Scientist: The target is eL14, a protein of the large ribosomal subunit. Where does our nanobody sit on it?

Colleague: Across several strands and their adjoining loops, reaching the C-terminal helix. All structures and binding outcomes here are computed predictions, not measurements.

Scientist: The target sequence is: MTAIEVGRICVKATGREAGKRCVIVDLADKSFVLVTGPKSVTGVRRRRANINHVEPLQDKVEIKRGATDEEVAEALKKLEKQKK

The starting nanobody is: QVQLQESGGGLVQAGGSLRLSCTVSGRIGSDDFMGWFRQAAGKGREFVAAMVWGGSVTYHTDSVKGRFTISKDSAKNTMYLQMNSLKPEDTAVYYCAHERLGYAAKAVSDYDNWGQGTQVTVSS

Predicted complex (target, then binder):
């Protein structure tokens, strides 16, 4: 079972952004997380998301809580290079 | 890296059903996207359905929701598209596709491995 945590890569399950990947950057409360794609990379805007509307994936990136969109974009590029 | 082969296409009357298969040679990662796309004559490829290989979430374009179902058999390394209540508008070459660490499951441009395609023709 994959955990809901800072740095977890997810996919949006519903809504306008369905099918797009995003990264959890903060744990807002028991029902909501703060996610970003960031928009420039995946198309997902930095916003609160209901945890029932995201599915966590196996991959994570190493970021600090509250990481900026630029920091998340860089972490995703590093992960891509490691996986290719 | 992976090779994809579609099968199961053919000619069917409107209202009928077909099941497409996509057999994959090579490893599919649990976070990878697998998808079905289609191309009608004179048009570009369009999204039909997709899944995260190791996950439970699936996506379908609106015009096929309730009629088409994407699924898989992990042991056979095979993805399926069950197509029910077929309409003449569904006539197209259907392609399966794979991407690793892409960002959008519905975007044609994010997929870098494609099958050869299988023709589906729905007569009225």
């Amino acid at each position: 079972m994959t955990a809901i945590e800072v740095g977890r890569i997810c996919v949006k399950a519903t809504g306008r952004e369905a099918g797009k990947r995003c990264v959890i950057v903060d744990l807002a409360d028991k029902s909501f997380v703060l996610v970003t794609g960031p928009k420039s990379v995946t198309g997902v805007r930095r916003r609160r998301a209901n945890i029932n509307h995201v599915e966590p994936l196996q991959d994570k990136v190493e970021i600090k809580r509250g990481a900026t969109d630029e920091e998340v974009a860089e972490a995703l590029k590093k992960l891509e290079k490691q996986k290719k | 890296q992976v090779q994809l082969q579609e099968s199961g296409g053919g000619l069917v009357q409107a209202g009928g059903s077909l099941r497409l298969s996509c057999t994959v040679s090579g490893r599919i990662g649990s976070d990878d996207f697998m998808g079905w796309f289609r191309q009608a004559a004179g048009k570009g490829r369009e999204f039909v359905a997709a899944m995260v290989w190791g996950g439970s979430v699936t996506y379908h374009t609106d015009s096929v929701k309730g009629r088409f179902t994407i699924s898989k058999d992990s042991a056979k390394n095979t993805m399926y598209l069950q197509m029910n209540s077929l309409k003449p508008e569904d006539t197209a070459v259907y392609y399966c596709a794979h991407e690793r660490l892409g960002y959008a499951a519905k975007a044609v441009s994010d997929y870098d491995n494609w099958g050869q395609g299988t023709q589906v023709t729905v007569s009225s």

Numbering runs sequentially along each chain, without an antibody scheme. In the binder's CDR3, Ala104 only grazes target Gly19 and Lys20. Does alanine 104 to threonine leave binding unchanged?

Colleague: Yes, predicted binding is essentially unchanged. Threonine rests against target Lys20, while binder Lys106 loses contact with target Ala18. The starting design remains the running best.

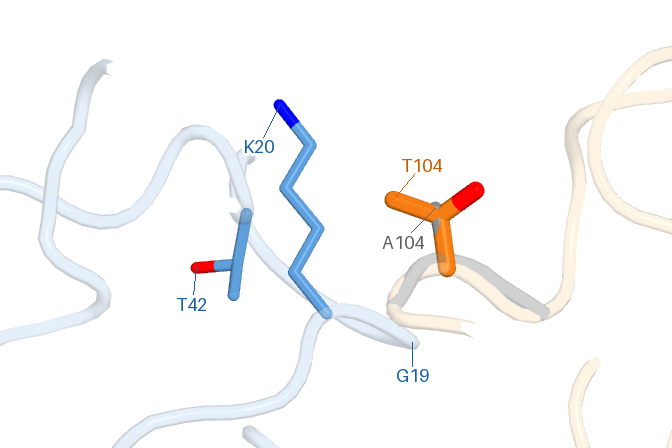
Alanine 104 to threonine near target Gly19, Lys20 and Thr42, with the old side chain gray, the new one orange and target residues blue. Here and below, any dashes link polar atoms that lie close in one sampled model; the discussion ignores those that don't recur across predictions.

Scientist: Binder Lys106 lies against target Ala18. Does lysine 106 to tryptophan make a stronger binder than the running best?

Colleague: No, it is predicted to be far weaker. No reliable pose emerges, so poor accommodation of the bulky ring is only a guess.

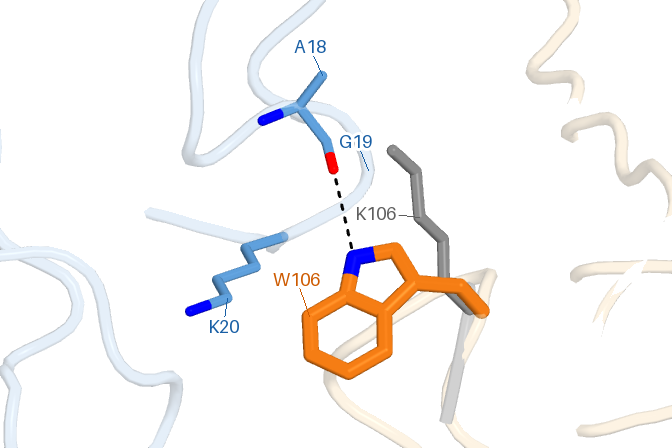
Lysine 106 to tryptophan near target Ala18, Gly19 and Lys20.

Scientist: In CDR1, Asp31 touches target Leu57 and Gln58 and hydrogen-bonds to the backbones of Gln58 and Asp59, despite Asp59's like charge. Its own backbone bonds to target Arg21. Binder Phe33 contacts target Val11. Does aspartate 31 to glutamate, with phenylalanine 33 to leucine, improve binding?

Colleague: No, predicted binding declines sharply, and the binder cannot be placed with confidence. This design alone cannot tell us which substitution is responsible.

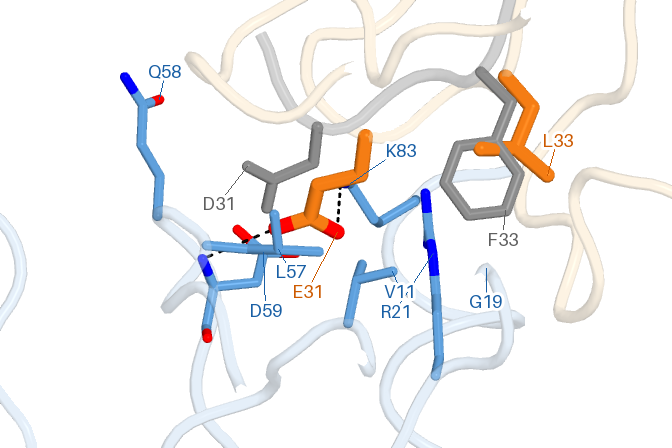
Aspartate 31 to glutamate and phenylalanine 33 to leucine near target Val11, Arg21, Leu57, Gln58 and Asp59.

Scientist: Val57 in CDR2 touches target Ala13 and Glu55, and its backbone bonds to Glu55. Binder Arg100 has no stable contact. What is valine 57 to threonine, with arginine 100 to asparagine, likely to do?

Colleague: Likely nothing, by the prediction. Threonine trades packing against Glu55 for another hydrogen bond to it, perhaps an even exchange. Asparagine merely brushes target Arg21 and Lys83. The pair is not kept.

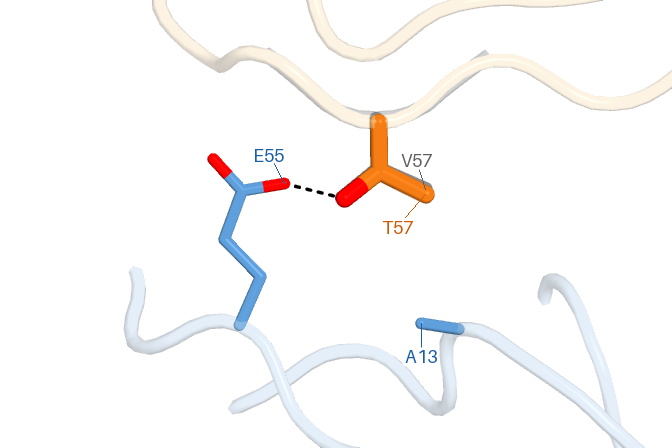
Valine 57 to threonine near target Ala13 and Glu55.

Scientist: Back to the binder's ring on target Val11: should phenylalanine 33 to leucine be avoided on its own?

Colleague: Yes, predicted binding drops steeply. Leucine loses Val11 and only skims target Arg21, suggesting that the ring's reach matters. This substitution could suffice to explain the earlier result with Glu31.

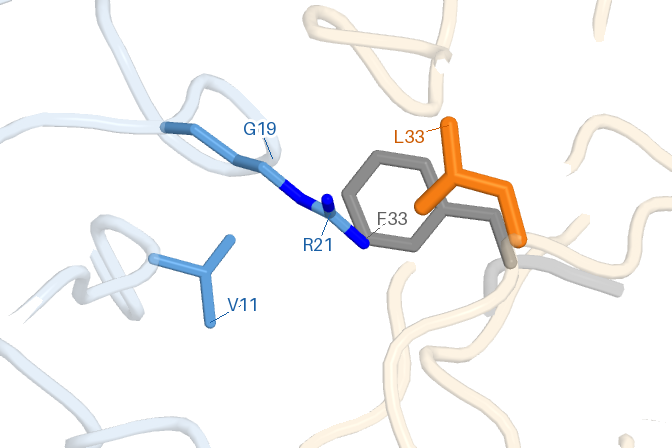
Phenylalanine 33 to leucine near target Val11, Gly19 and Arg21.

Scientist: Binder Ser56 and Gly102 make backbone hydrogen bonds to target Glu55 and Arg21, respectively. Could serine 56 to lysine, with glycine 102 to tyrosine, weaken the interaction?

Colleague: Yes, it is expected to weaken it. Lysine keeps its bond. Tyrosine contacts target Ile9, Arg21 and Leu79 and bonds to Asp59, but the backbone bond to Arg21 disappears. Binder Tyr103 and Lys106 also lose target Thr42 and Ala18, respectively. The ring may displace the loop, though neither substitution is isolated.

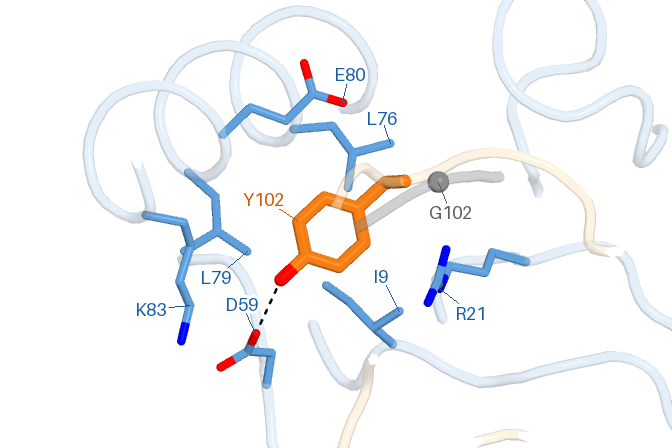
Glycine 102 to tyrosine near target Ile9, Arg21, Asp59 and Leu79.

Scientist: Binder Ala105 sits on target Gly19, their backbones hydrogen-bonded, while Arg100 has no regular partner. Does arginine 100 to asparagine, with alanine 105 to isoleucine, leave binding unchanged?

Colleague: No, predicted binding goes up, and this becomes the running best. Contacts at both positions stay the same. Elsewhere, binder Val52 and Tyr59 gain target Glu55, while Tyr59 loses target Lys12 and Ala18, and binder Asp31 loses its Arg21 bond. These shifts don't clearly explain the gain, and neither substitution can take sole credit.

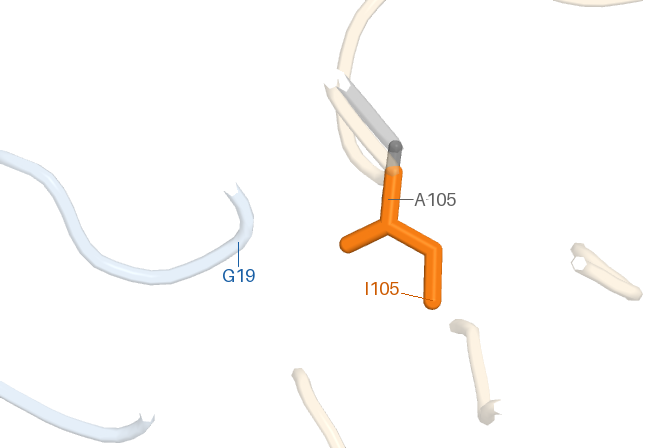
Alanine 105 to isoleucine near target Gly19.

Scientist: Binder Ala104 still just brushes target Gly19 and Lys20. Is the alanine 104 to serine design stronger than the running best?

Colleague: No, it is predicted to be equivalent. Serine makes the same faint contacts. As with threonine, a small polar group seems tolerated without adding anything.

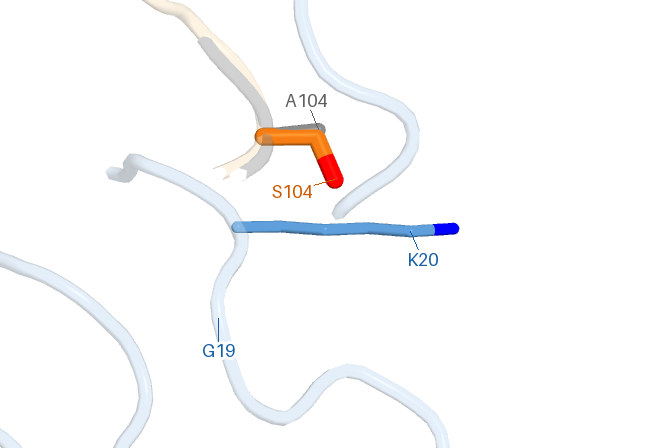
Alanine 104 to serine near target Gly19 and Lys20.

Scientist: Binder Ile105 holds target Gly19 through packing and a backbone bond. Does isoleucine 105 to tyrosine improve on the running best?

Colleague: No, computed binding declines greatly, with no dependable pose. A long, rigid ring may not fit where the two backbones come so close.

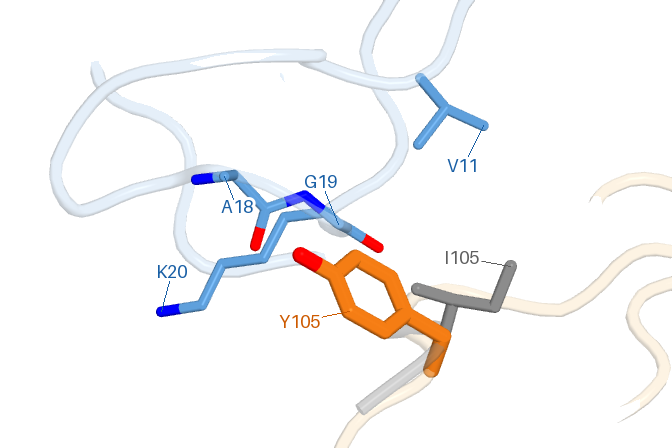
Isoleucine 105 to tyrosine, laid onto the earlier design's pose, near target Val11, Ala18, Gly19 and Lys20.

Scientist: Leu101 in CDR3 touches Lys83 on the target's C-terminal helix. What is leucine 101 to phenylalanine likely to do?

Colleague: The prediction is enhanced binding, so phenylalanine joins the running best. It keeps Lys83 and also reaches target Arg21, Leu79 and Glu80. The broad ring probably fits well against Leu79 and the hydrocarbon stems of those charged side chains.

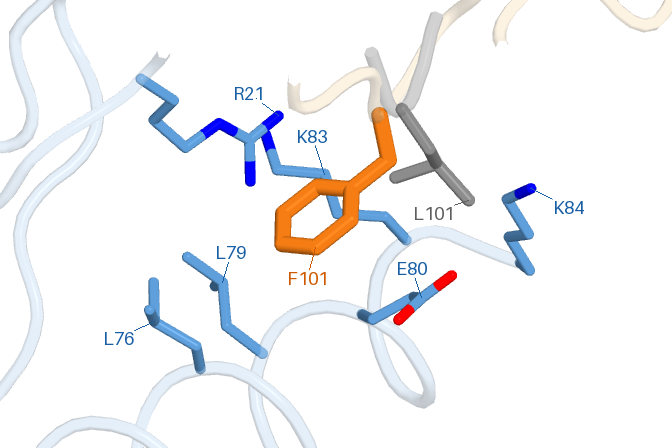
Leucine 101 to phenylalanine near target Arg21, Leu79, Glu80 and Lys83.

Scientist: With that ring lying between target Arg21 and the helix, should phenylalanine 101 to aspartate be avoided?

Colleague: Yes, modelled binding drops. Aspartate retains only a glancing contact with Arg21. The nearby positive charges apparently cannot compensate for the lost packing.

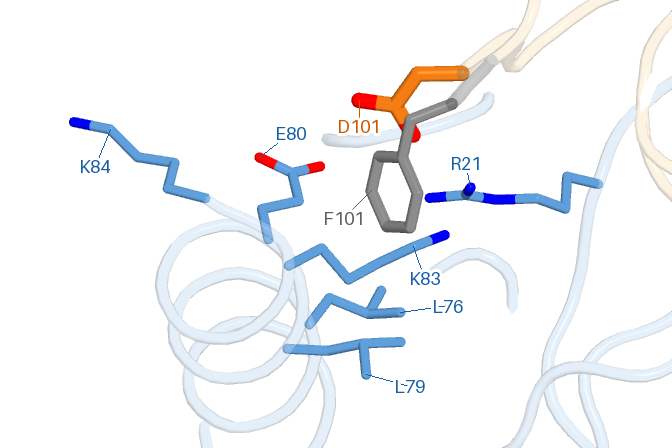
Phenylalanine 101 to aspartate near target Arg21, Leu79, Glu80 and Lys83.

Scientist: Ser109 in CDR3 has no lasting target contact. Could serine 109 to glycine weaken the interaction?

Colleague: Unlikely; predicted binding stays similar. Glycine doesn't engage the target either, so the position seems to lie outside the interface. Serine stays.

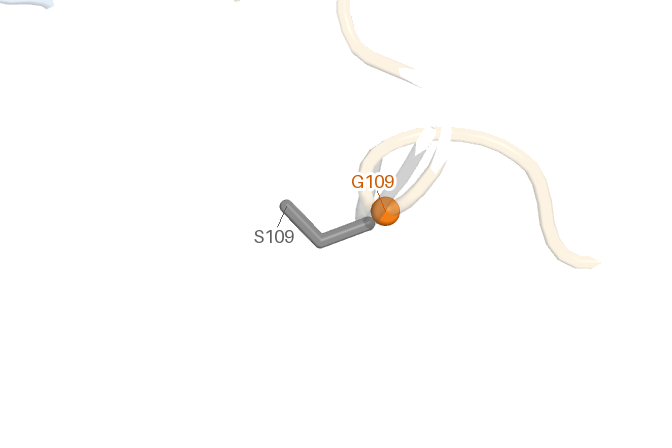
Serine 109 to glycine, with no target residue close enough to be drawn.

Scientist: In the running best, Glu99 of CDR3 forms a salt bridge with target Lys84. Does glutamate 99 to threonine leave binding unchanged?

Colleague: No, predicted binding rises, and threonine is carried forward. A hydrogen bond to Lys84 replaces the salt bridge. Binder Tyr103 gains packing against target Leu76 and Glu80, while binder Lys106 leaves target Ala18. The shorter side chain may let the loop settle against the helix.

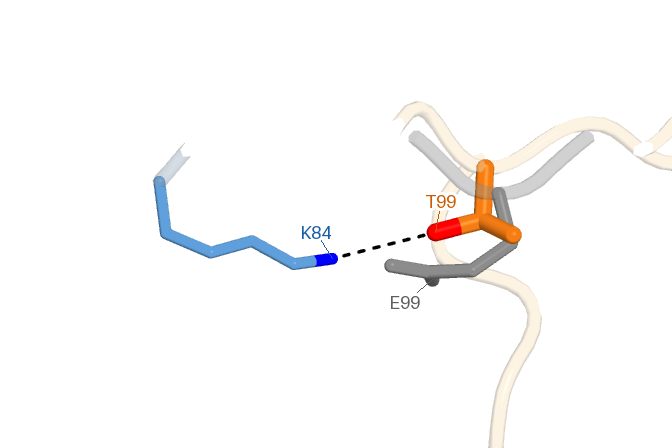
Glutamate 99 to threonine near target Lys84.

Scientist: In CDR2, Ser56's backbone bonds to target Glu55. Binder Tyr59 now covers target Val11, Ala13, Ala18 and Gly19 and bonds to Lys12's backbone. Does serine 56 to arginine, with tyrosine 59 to histidine, give a stronger binder?

Colleague: No, the prediction is equivalent, so neither is kept. Arginine preserves the backbone bond, while histidine touches only Ala13 and Ala18. The contacts don't explain why that smaller footprint carries no apparent cost.

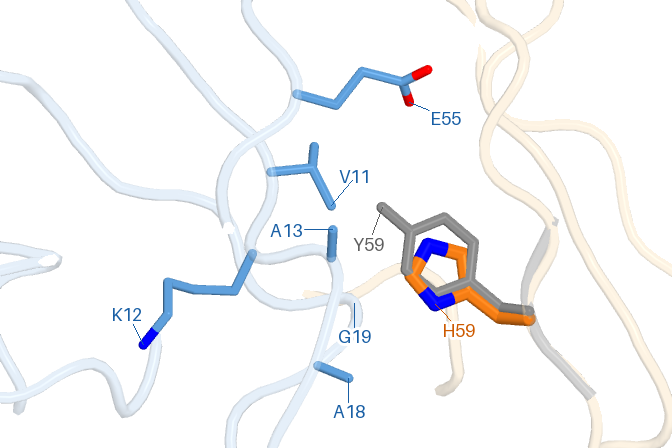
Tyrosine 59 to histidine near target Val11, Lys12, Ala13, Ala18 and Gly19.

Scientist: Ser30 in CDR1 grazes target Gln58, and binder Ile105 still pairs with target Gly19. Does serine 30 to alanine, with isoleucine 105 to arginine, improve binding?

Colleague: No, predicted binding falls far below the running best, without a trustworthy pose. Given the tyrosine result, a long side chain at 105 is the likelier cause, but Ala30 cannot be ruled out.

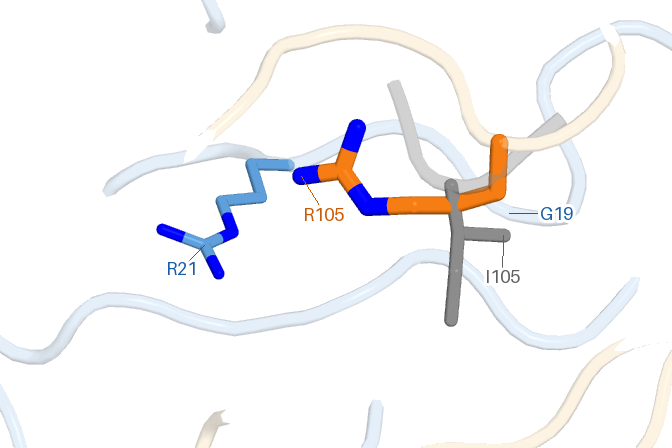
Isoleucine 105 to arginine near target Gly19 and Arg21.

Scientist: Binder Phe101 contacts target Arg21, Leu79, Glu80 and Lys83, and its backbone now bonds to Lys84. What is phenylalanine 101 to tyrosine likely to do?

Colleague: Little or nothing to predicted binding, so phenylalanine stays. Tyrosine bonds to target Leu76's backbone, while the Lys84 bond goes. Binder Tyr103 gains target Arg21, and binder Tyr59 loses target Val11. The ring keeps its packing partners, which is probably what matters.

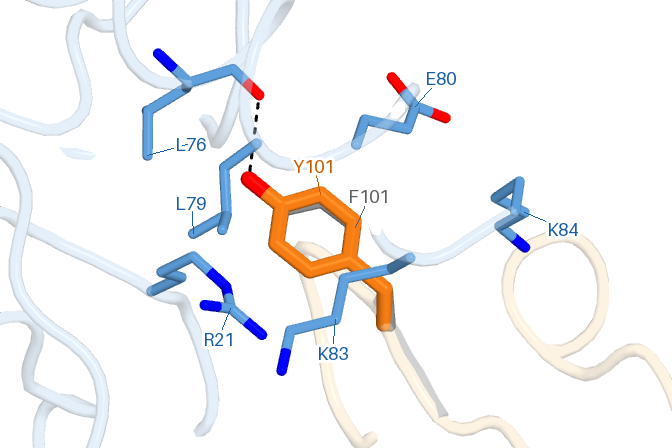
Phenylalanine 101 to tyrosine near target Arg21, Leu76, Leu79, Glu80 and Lys83.

Scientist: Binder Ser30 skims target Gln58, while Tyr59 covers the patch around target Ala13 and bonds to Lys12's backbone. Could serine 30 to threonine, with tyrosine 59 to phenylalanine, weaken the interaction?

Colleague: Unlikely; it is expected to stay similar, and the running best stands. Threonine rests on Gln58, and phenylalanine covers the same patch without the Lys12 bond, suggesting that the hydroxyl is dispensable. Target Glu55 gains a bond from binder Ser56 and loses Val57's, while binder Tyr103 adds packing against target Arg21.

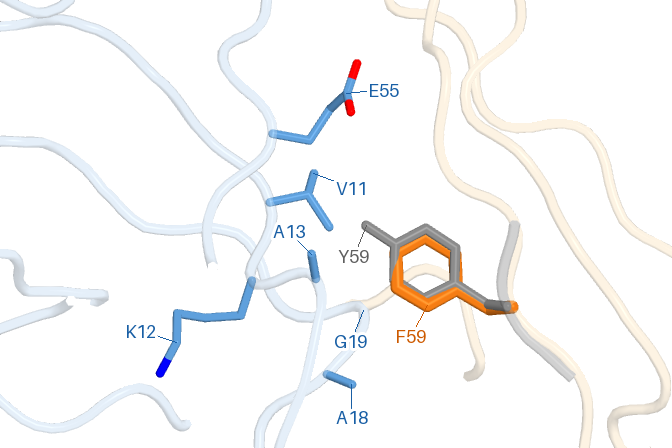
Tyrosine 59 to phenylalanine near target Val11, Lys12, Ala13, Ala18 and Gly19.

Scientist: Binder Asn100 now hydrogen-bonds to target Lys83's backbone, beside Phe101, which lies between target Arg21 and the helix. Should asparagine 100 to glutamine, with phenylalanine 101 to tyrosine, be avoided?

Colleague: Yes, predicted binding drops. Glutamine finds no stable partner, and tyrosine shifts to target Lys83 and Lys84, bonding to Lys83's backbone. Binder Tyr103 loses packing against target Leu76 and Glu80, and binder Tyr59 loses target Val11. Since Tyr101 alone is neutral, the longer glutamine is implicated, by itself or in combination.

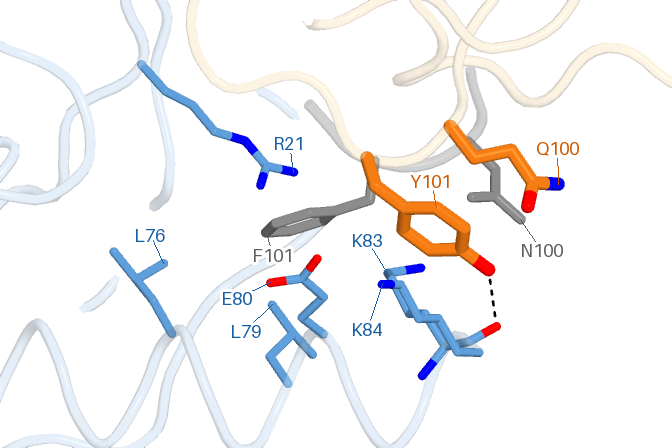
Asparagine 100 to glutamine and phenylalanine 101 to tyrosine near target Arg21, Leu76, Glu80, Lys83 and Lys84.

Scientist: Which design is best overall?

Colleague: The one combining glutamate 99 to threonine, arginine 100 to asparagine, leucine 101 to phenylalanine and alanine 105 to isoleucine. It is predicted to bind far better than the start, with a confidently modelled interface.

Its sequence is: QVQLQESGGGLVQAGGSLRLSCTVSGRIGSDDFMGWFRQAAGKGREFVAAMVWGGSVTYHTDSVKGRFTISKDSAKNTMYLQMNSLKPEDTAVYYCAHTNFGYAIKAVSDYDNWGQGTQVTVSS

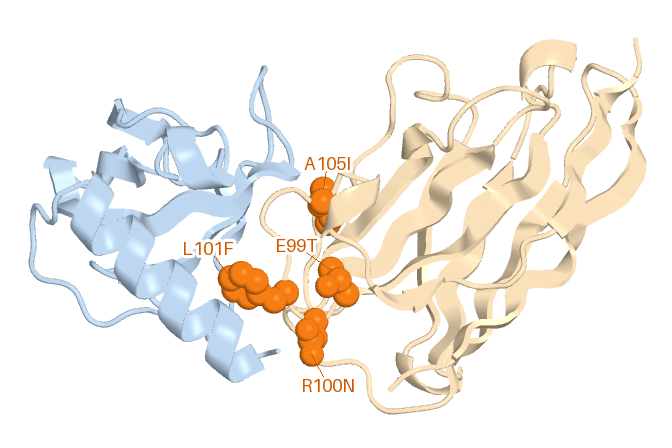
The whole final complex, target pale blue and binder pale orange, with side chains that differ from the start as orange spheres.

Scientist: So what does this target want from a binder?

Colleague: The predictions favor a CDR3 whose backbone bonds to target Arg21 through Gly102 and Tyr103, and to target Gly19 through Ile105. They favor aromatic rings against the target's C-terminal helix: phenylalanine or tyrosine at binder position 101, alongside Tyr103. Short polar side chains, Thr99 and Asn100, suit the target's end at Lys83 and Lys84, where binder Asp112 adds a salt bridge.

Outside CDR3, they favor keeping Phe33 on target Val11. Binder Asp31 holds the target loop at Gln58 and Asp59, while the CDR2 backbone engages target Glu55. Binder position 59 appears to accept several kinds of ring, and 104 tolerates alanine, serine or threonine.

In the binder, the predictions argue against leucine at 33, aspartate at 101, tyrosine at 105 and tryptophan at 106. Glutamine at 100, tyrosine at 102 and arginine at 105 are also suspect, though each appears only alongside another substitution.